The binder covers a surface of the viral protein Wsv206 that is made mostly of loops. Stretches rich in glycine and alanine leave their backbone open to hydrogen bonding, a nonpolar patch lies to one side, and lysines and arginines supply positive charge.

The target sequence is: MSSGKVTYEIVEGGLLNNKYLLDGGAAICLQSNCVARKRHAGSLHDNLFKMLGFGDPYKQRRGKTNSKNLAIIEDRPQLGSVSVVQHPTEPERFCSMTFLFAQYNMGNGRKCYFPNDKEYVESCKKHERVHKSSTEMKRLRLYYFNKCLHAIAKSPAMKKYNKIIFPARIGCAAAGGDWEKYHASIRDFSTIIDKEVIIVSQRM

The starting design is a three-helix minibinder of 78 residues: MMFVNEVKAELKYYVEDVDDEDDAEDFIDVAKNNLKMASSKKEAEEILAIIIVLLEKKEPLLKPYIKEVKDFYKELVS

This is the structural model for those sequences.
Amino acid sequence: MSSGKVTYEIVEGGLLNNKYLLDGGAAICLQSNCVARKRHAGSLHDNLFKMLGFGDPYKQRRGKTNSKNLAIIEDRPQLGSVSVVQHPTEPERFCSMTFLFAQYNMGNGRKCYFPNDKEYVESCKKHERVHKSSTEMKRLRLYYFNKCLHAIAKSPAMKKYNKIIFPARIGCAAAGGDWEKYHASIRDFSTIIDKEVIIVSQRM
Amino acid sequence: MMFVNEVKAELKYYVEDVDDEDDAEDFIDVAKNNLKMASSKKEAEEILAIIIVLLEKKEPLLKPYIKEVKDFYKELVS
């Protein structure tokens, strides 16, 4: 009830369970970077997309003429923003997907994957500042994760949803996040919204 | 196994892009973090197995780190 408003669920299949997918009052939260044009094969996002048939912010991004793996500047979401995507034909039957743009570059942010693309290199320096310190990169990404949470709390598009759902350890795989800190941010977030906040783990 | 599957999918993607020693250090940093984020000893063992397979694929850049990662795991679970 107090600072512990977060519900923790351990279910078969985790977030792929129909309990969440077939709930039109649920908004499932995932992170996405701002620059890429492909989701990761086999990831949670990939599996959700394959089961739901919608919700791929990467595929909607137009490719640069000379670097087709990178989104054109105009299609790169702003760090700290969110995108709420409803099921295109049955929004009352199926969950929505909410993409948190807390990461500019791919991976843990420190590698320039396309070093010959000067615009990309400069944009990574600009948006994620200095790539030399793992600690600074992790702190910056957590800062933008918190900005995304505030954006959810203020978003009119979230008004119809009564459940906000996160996969356990969001941001902590290849992005290298510290779950203790991301978890604390989600708990703080749960104190400023009037919706159920759920963290889902897959049954082991 | 939602987190283990995320680790597997994401690390398999990024290991292909390890091209120099700086990339190797970054990859090892992420791999150790994934071990730290394990929710149980069993999950940590599964993540370790994935990591070891990936380190073996990248000679000479990553294979030398196998001992370091195993030592890190041992301290983590001790």

Every structure and every effect on binding described here is computed rather than measured. Each step mutates the binder and compares the result with the best design so far.

We begin with N34V, in the binder's second helix. The asparagine rests against target A173 and hydrogen bonds to the backbone of target C172 and A173. Relative to the starting design, N34V likely makes a tighter binder, and it is carried forward. Valine gives up the hydrogen bonds but still touches A173, suggesting that those bonds do little to repay the cost of stripping water from an amide.

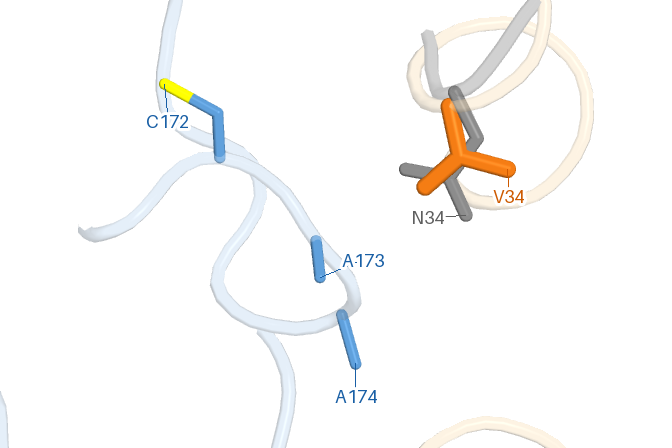
N34V is shown with the old side chain in gray, the new one in orange, and target C172, A173 and A174 in blue. Here and below, any dashes link polar atoms that lie close in one sampled model; a bond that most other predictions lack is treated as absent in the text.

Next is D23E, early in the second helix, where the aspartate lies against target K111 and forms a salt bridge with it. The model estimates that D23E diminishes binding, so D23 stays. Glutamate preserves the salt bridge but loses the close packing, perhaps because its extra methylene makes it too long for a snug fit.

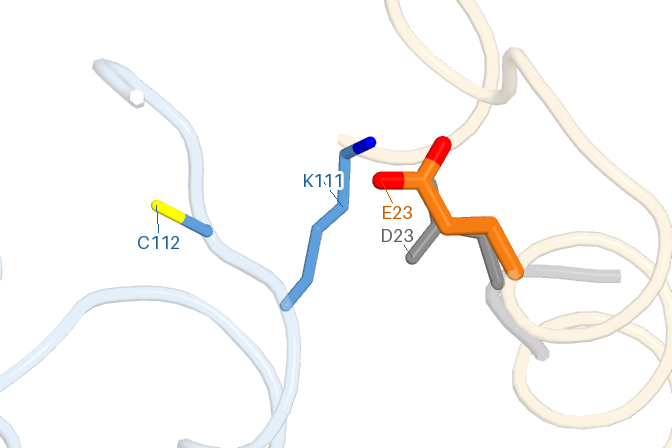
D23E is shown beside target K111 and C112.

E6Y changes a first-helix glutamate that touches target S43 and hydrogen bonds to the backbone of target L44. Against the best design so far, it is predicted to leave a much poorer binder. The variant cannot be placed reliably, so its contacts are unknown. A bulky ring is probably a poor substitute for a carboxylate accepting a backbone hydrogen bond.

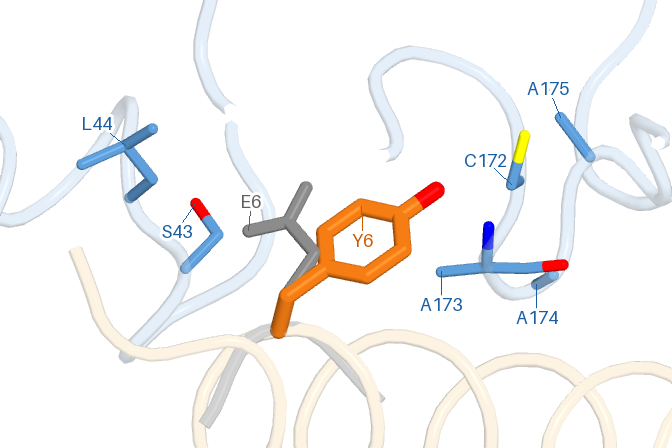
E6Y is shown with target S43, L44 and C172 through A175.

F3E replaces a phenylalanine near the start of the first helix that sits against target R169, C172 and A173. In the prediction, it greatly weakens the association, and no dependable binding arrangement emerges. Although glutamate could in principle pair with the arginine, this site appears to need the ring's broad nonpolar face.

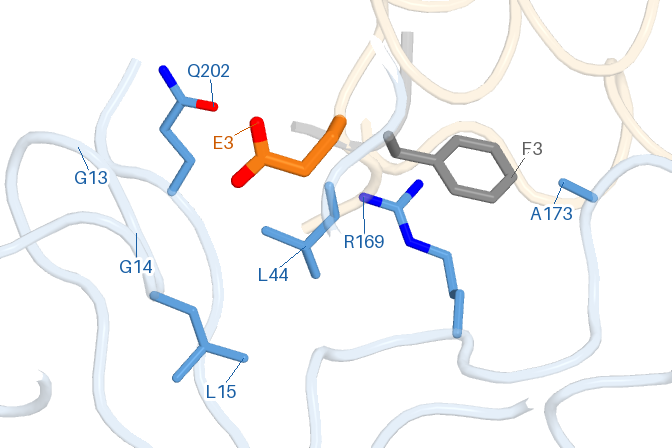
F3E is shown among target residues including L44, R169 and A173.

M1I/D26Q/V34I alters three binder positions. The terminal M1 touches target M204, while in the second helix D26 forms a salt bridge with target R110 and V34 meets target A173. Given these mutations, the model expects sharply diminished binding, with an uncertain pose. Losing the charge pair is a plausible cause, but this step cannot separate the three changes.

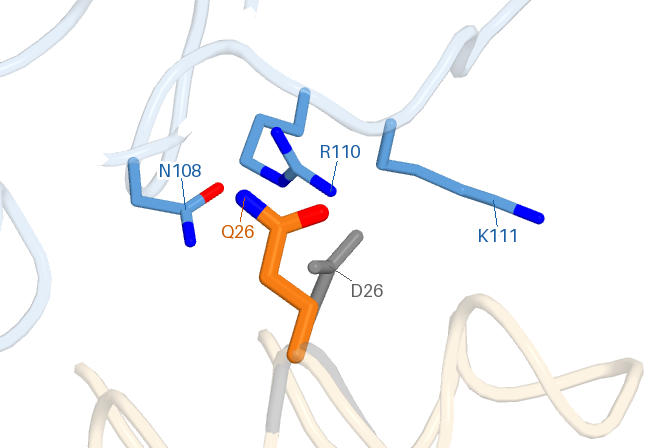
D26Q is shown with target N108, R110 and K111.

D17N comes at the end of the first helix, where the aspartate contacts target Y113 and uses its backbone to hydrogen bond to target K111. The mutation likely tightens binding, and it joins N34V in the best design so far. Asparagine retains both interactions and also nestles against K111, while binder Y13 now reaches Y113. A neutral amide may settle more easily into this already acidic part of the binder.

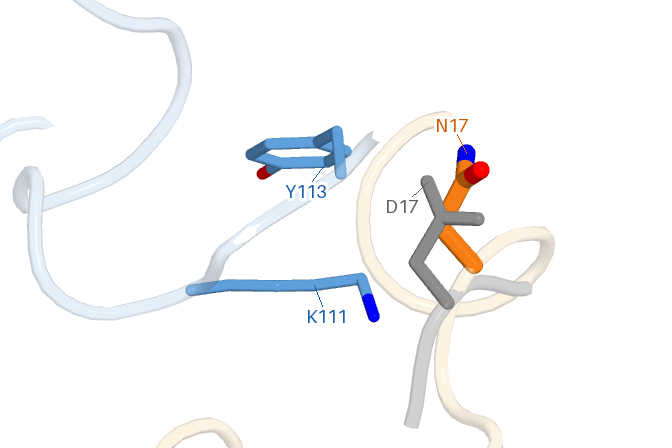
D17N is shown beside target K111 and Y113.

S39D lies in the loop after the second helix, where the serine only grazes target R169. The model estimates that it reduces binding, and the serine stays. The aspartate does pack against R169 and form a salt bridge, so the contacts do not explain the result. An added charge pair is no guarantee of a net gain.

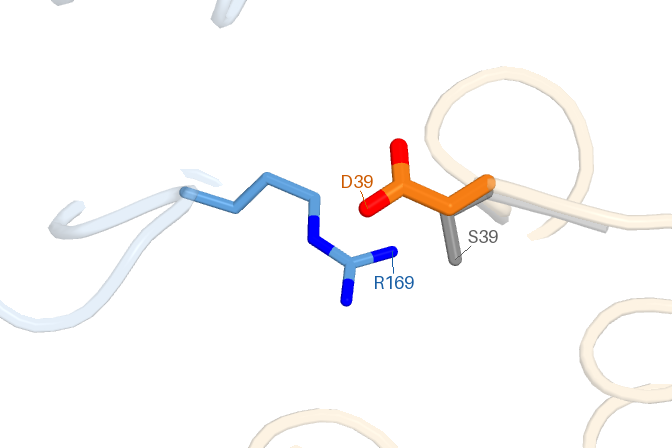
S39D is shown next to target R169.

D23Q puts a neutral side chain in place of the aspartate that packs and pairs with target K111. It is predicted to leave a far poorer binder than the best design so far. Glutamine hydrogen bonds to the backbone of target C112 instead, and binder D19 also loses its salt bridge to K111. Taken with the milder setback from D23E, this suggests that both negative charge and short reach matter here.

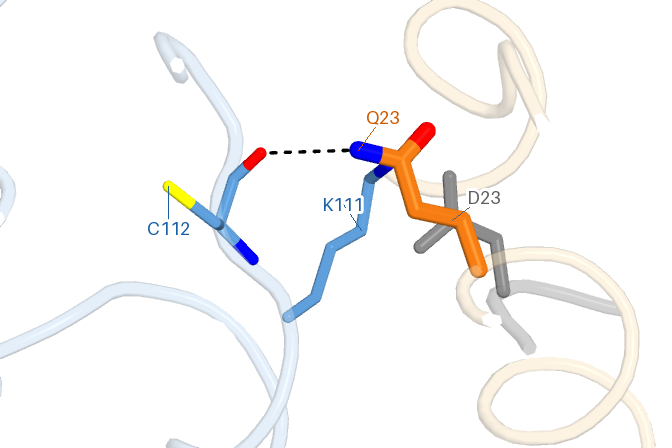
D23Q is shown with target K111 and C112.

A9Q enlarges a first-helix alanine that lies against target G42 and S43. The modelled association becomes much weaker. Residue 9 still touches G42 and gains a hydrogen bond from its backbone to target H40, but it leaves S43, and binder Y13 loses contact with target M106. The helix probably runs too close to this loop to accommodate a long side chain without shifting.

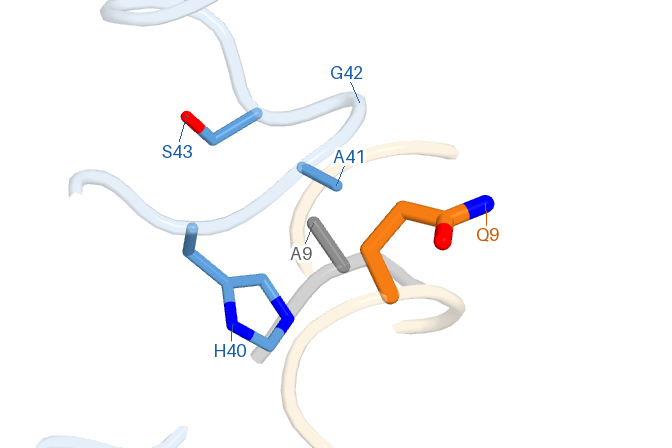
A9Q is shown alongside target H40 through S43.

V30Y sits midway along the second helix, where valine contacts target N108 and A174. Given this mutation, the model expects greatly reduced binding and offers no trustworthy placement of the binder. The space between these two target loops may hold a compact side chain but not an aromatic ring.

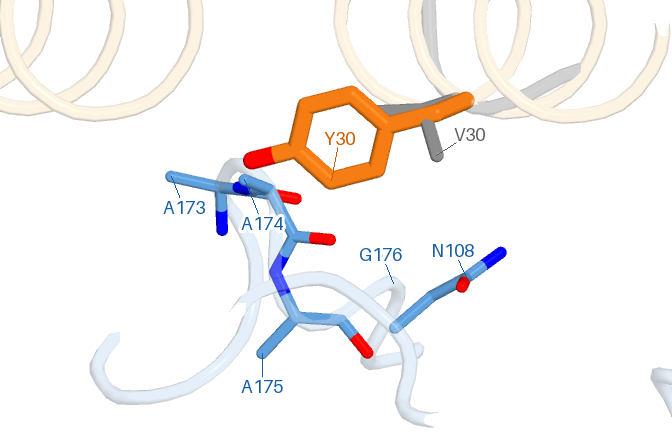
V30Y is shown with target N108 and A173 through G176.

The next step is M1Q/Y13L/A38E. Binder M1 touches target Q202 and M204, Y13 in the first helix lies against target H40, M106 and Y113, and the loop residue A38 just brushes target R169. Together the mutations likely make a much looser binder, and the bound arrangement is unresolved. Removing the well-packed tyrosine could be responsible, though no variant tests that alone.

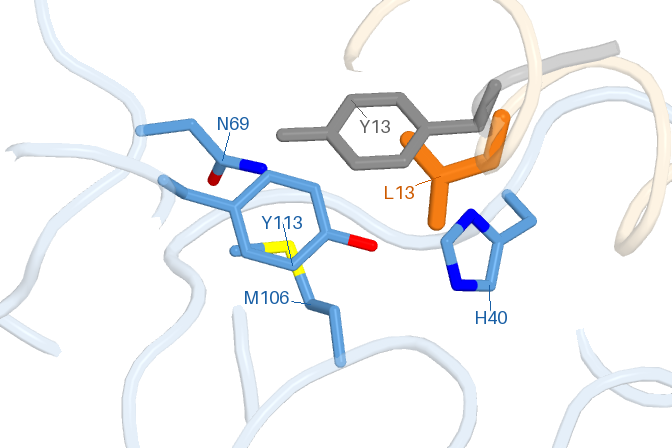
Y13L is shown among target H40, N69, M106 and Y113.

F3L swaps the ring that rests on target R169, C172 and A173 for a smaller nonpolar group. The model estimates that it severely diminishes binding, leaving no reliable contacts to inspect. Since leucine and glutamate both fare badly, hydrophobicity alone seems insufficient, and the size and flat shape of phenylalanine probably count.

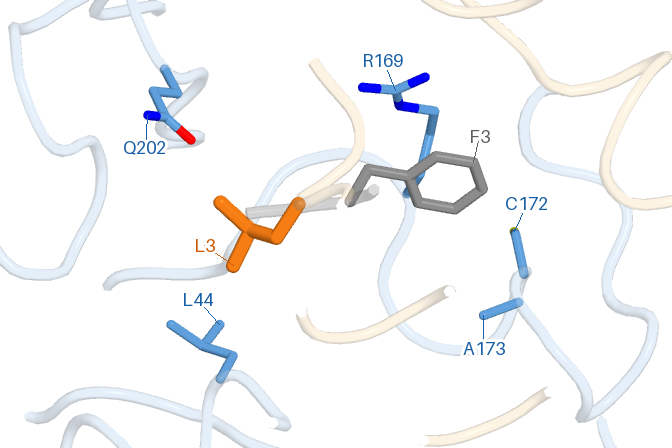
F3L is shown with target residues including R169, C172 and A173.

M2R changes the methionine that opens the first helix, which tucks among target G14, L15, L44, P167 and Q202 and hydrogen bonds to Q202 through its backbone. The result is predicted to be a poorer binder. Arginine holds on to Q202 but loses the rest of the patch, while binder M1 shifts toward target G13, L16 and S43. A charged tip presumably suits this largely nonpolar spot less well than methionine does.

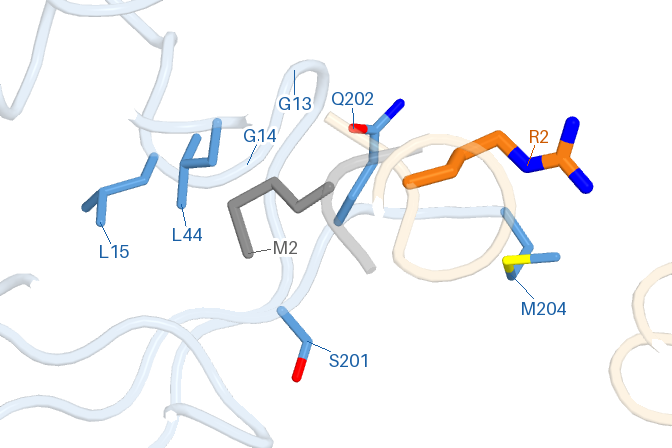
M2R is shown with target residues including L15, L44 and Q202.

M2F/N33E/M37E alters that same methionine and two second-helix residues. N33 hydrogen bonds to target K138 and touches target G176, while M37 lies against target C172, D178 and W179, its backbone bonding to target R169. The combination greatly weakens the computed association, and no pose is convincing. New acids near D178 or a rigid ring at position 2 might be at fault, but their effects cannot be told apart.

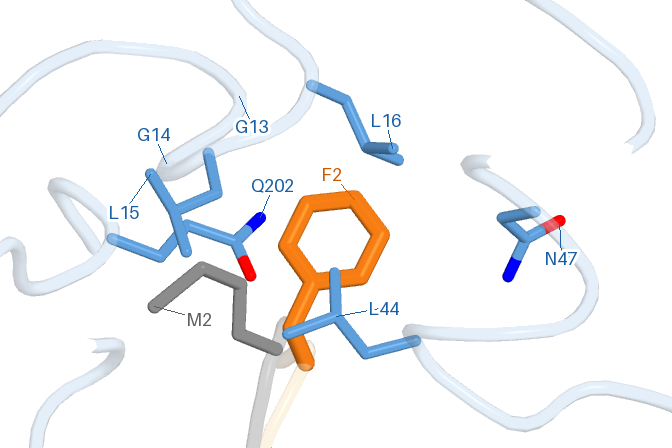
M2F is shown with target residues including L15, L16, L44 and Q202.

M1P/E25L/V34N is applied to the design carrying D17N and N34V. Binder M1 touches target Q202 and M204, E25 in the second helix has no consistent partner, and V34 meets target A173. Given these mutations, the model expects improved binding, and all three are kept.

Proline makes only glancing contact with Q202, leucine lies against target R110, and the restored asparagine still touches A173. Elsewhere, binder V7 reaches A173 and binder D20 pairs with target K111, while binder N17 loses its hydrogen bond to K111 and its contact with target Y113. Leucine may help by covering the arginine's hydrocarbon stem, but no single mutation can take the credit. In particular, valine outperforms asparagine at position 34 when that is the only difference.

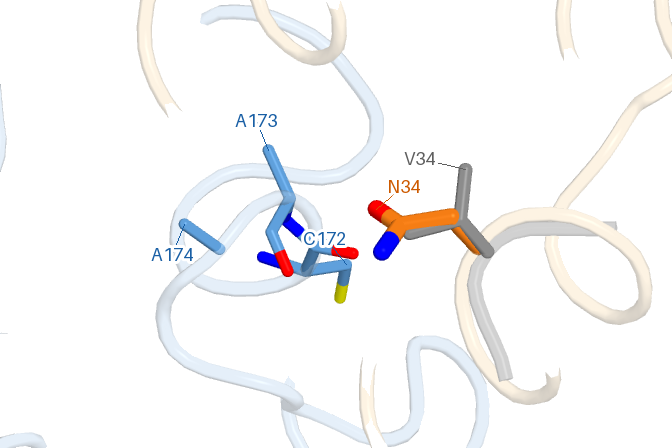
V34N is shown beside target C172, A173 and A174.

D26K reverses the charge of a second-helix aspartate that touches target N108 and engages target R110 through packing, a salt bridge and a hydrogen bond to the arginine's backbone. It is predicted to leave a far poorer binder, one the model cannot position with any certainty. Lysine probably replaces attraction with repulsion, which also fits the poor showing of the combination containing D26Q.

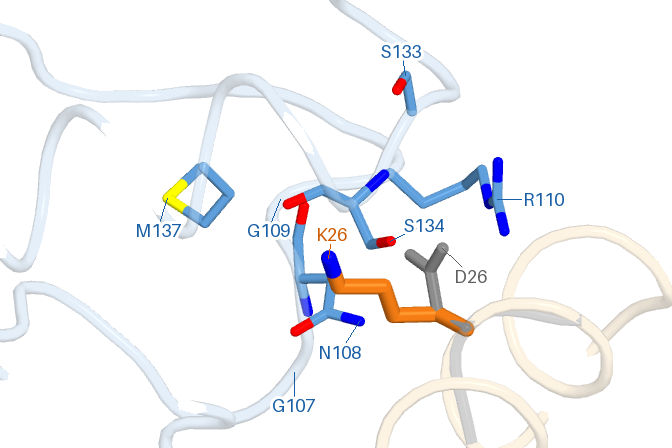
D26K is shown with target residues including N108, R110 and S134.

The best design overall comes from the M1P/E25L/V34N step. With position 34 back to asparagine, it differs from the start by M1P/D17N/E25L, and it is predicted to bind far better, with a confidently modelled interface.

Its sequence is: PMFVNEVKAELKYYVENVDDEDDALDFIDVAKNNLKMASSKKEAEEILAIIIVLLEKKEPLLKPYIKEVKDFYKELVS

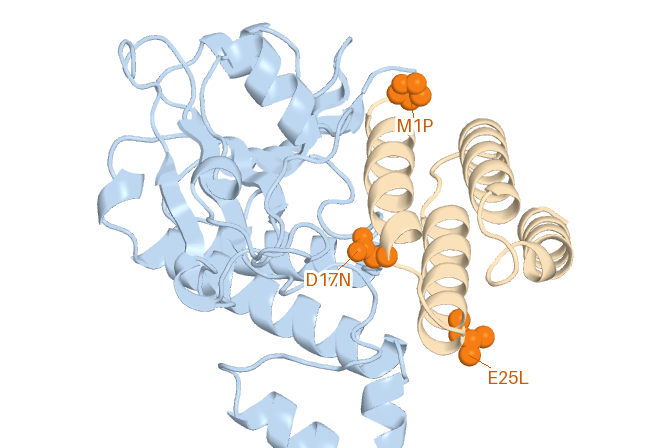
The final complex is shown with the target in pale blue, the binder in pale orange, and the side chains of M1P/D17N/E25L as orange spheres.

Against this target, the predictions favor a binder that fits closely against the loops. On the first helix, that means a flexible nonpolar M2 beside target L44, an aromatic F3 against target R169, C172 and A173, a glutamate at position 6 to bond with the L44 backbone, and a small residue at position 9. On the second, it means a compact V30 against target A174. Binder E10, Y13, Y14, N33 and M37 also carry the modelled interface, although none is varied alone, and position 34 accepts either valine or asparagine.

Near target R110 and K111, the predictions favor aspartates at binder positions 23 and 26, though D23 has no steady contact in the final model. They also favor a neutral amide at position 17 and possibly a leucine at 25. They argue against bulky side chains at 6, 9 and 30, removing the ring at 3, placing positive charge at 2 or 26, and adding an acid merely because a target arginine is within reach.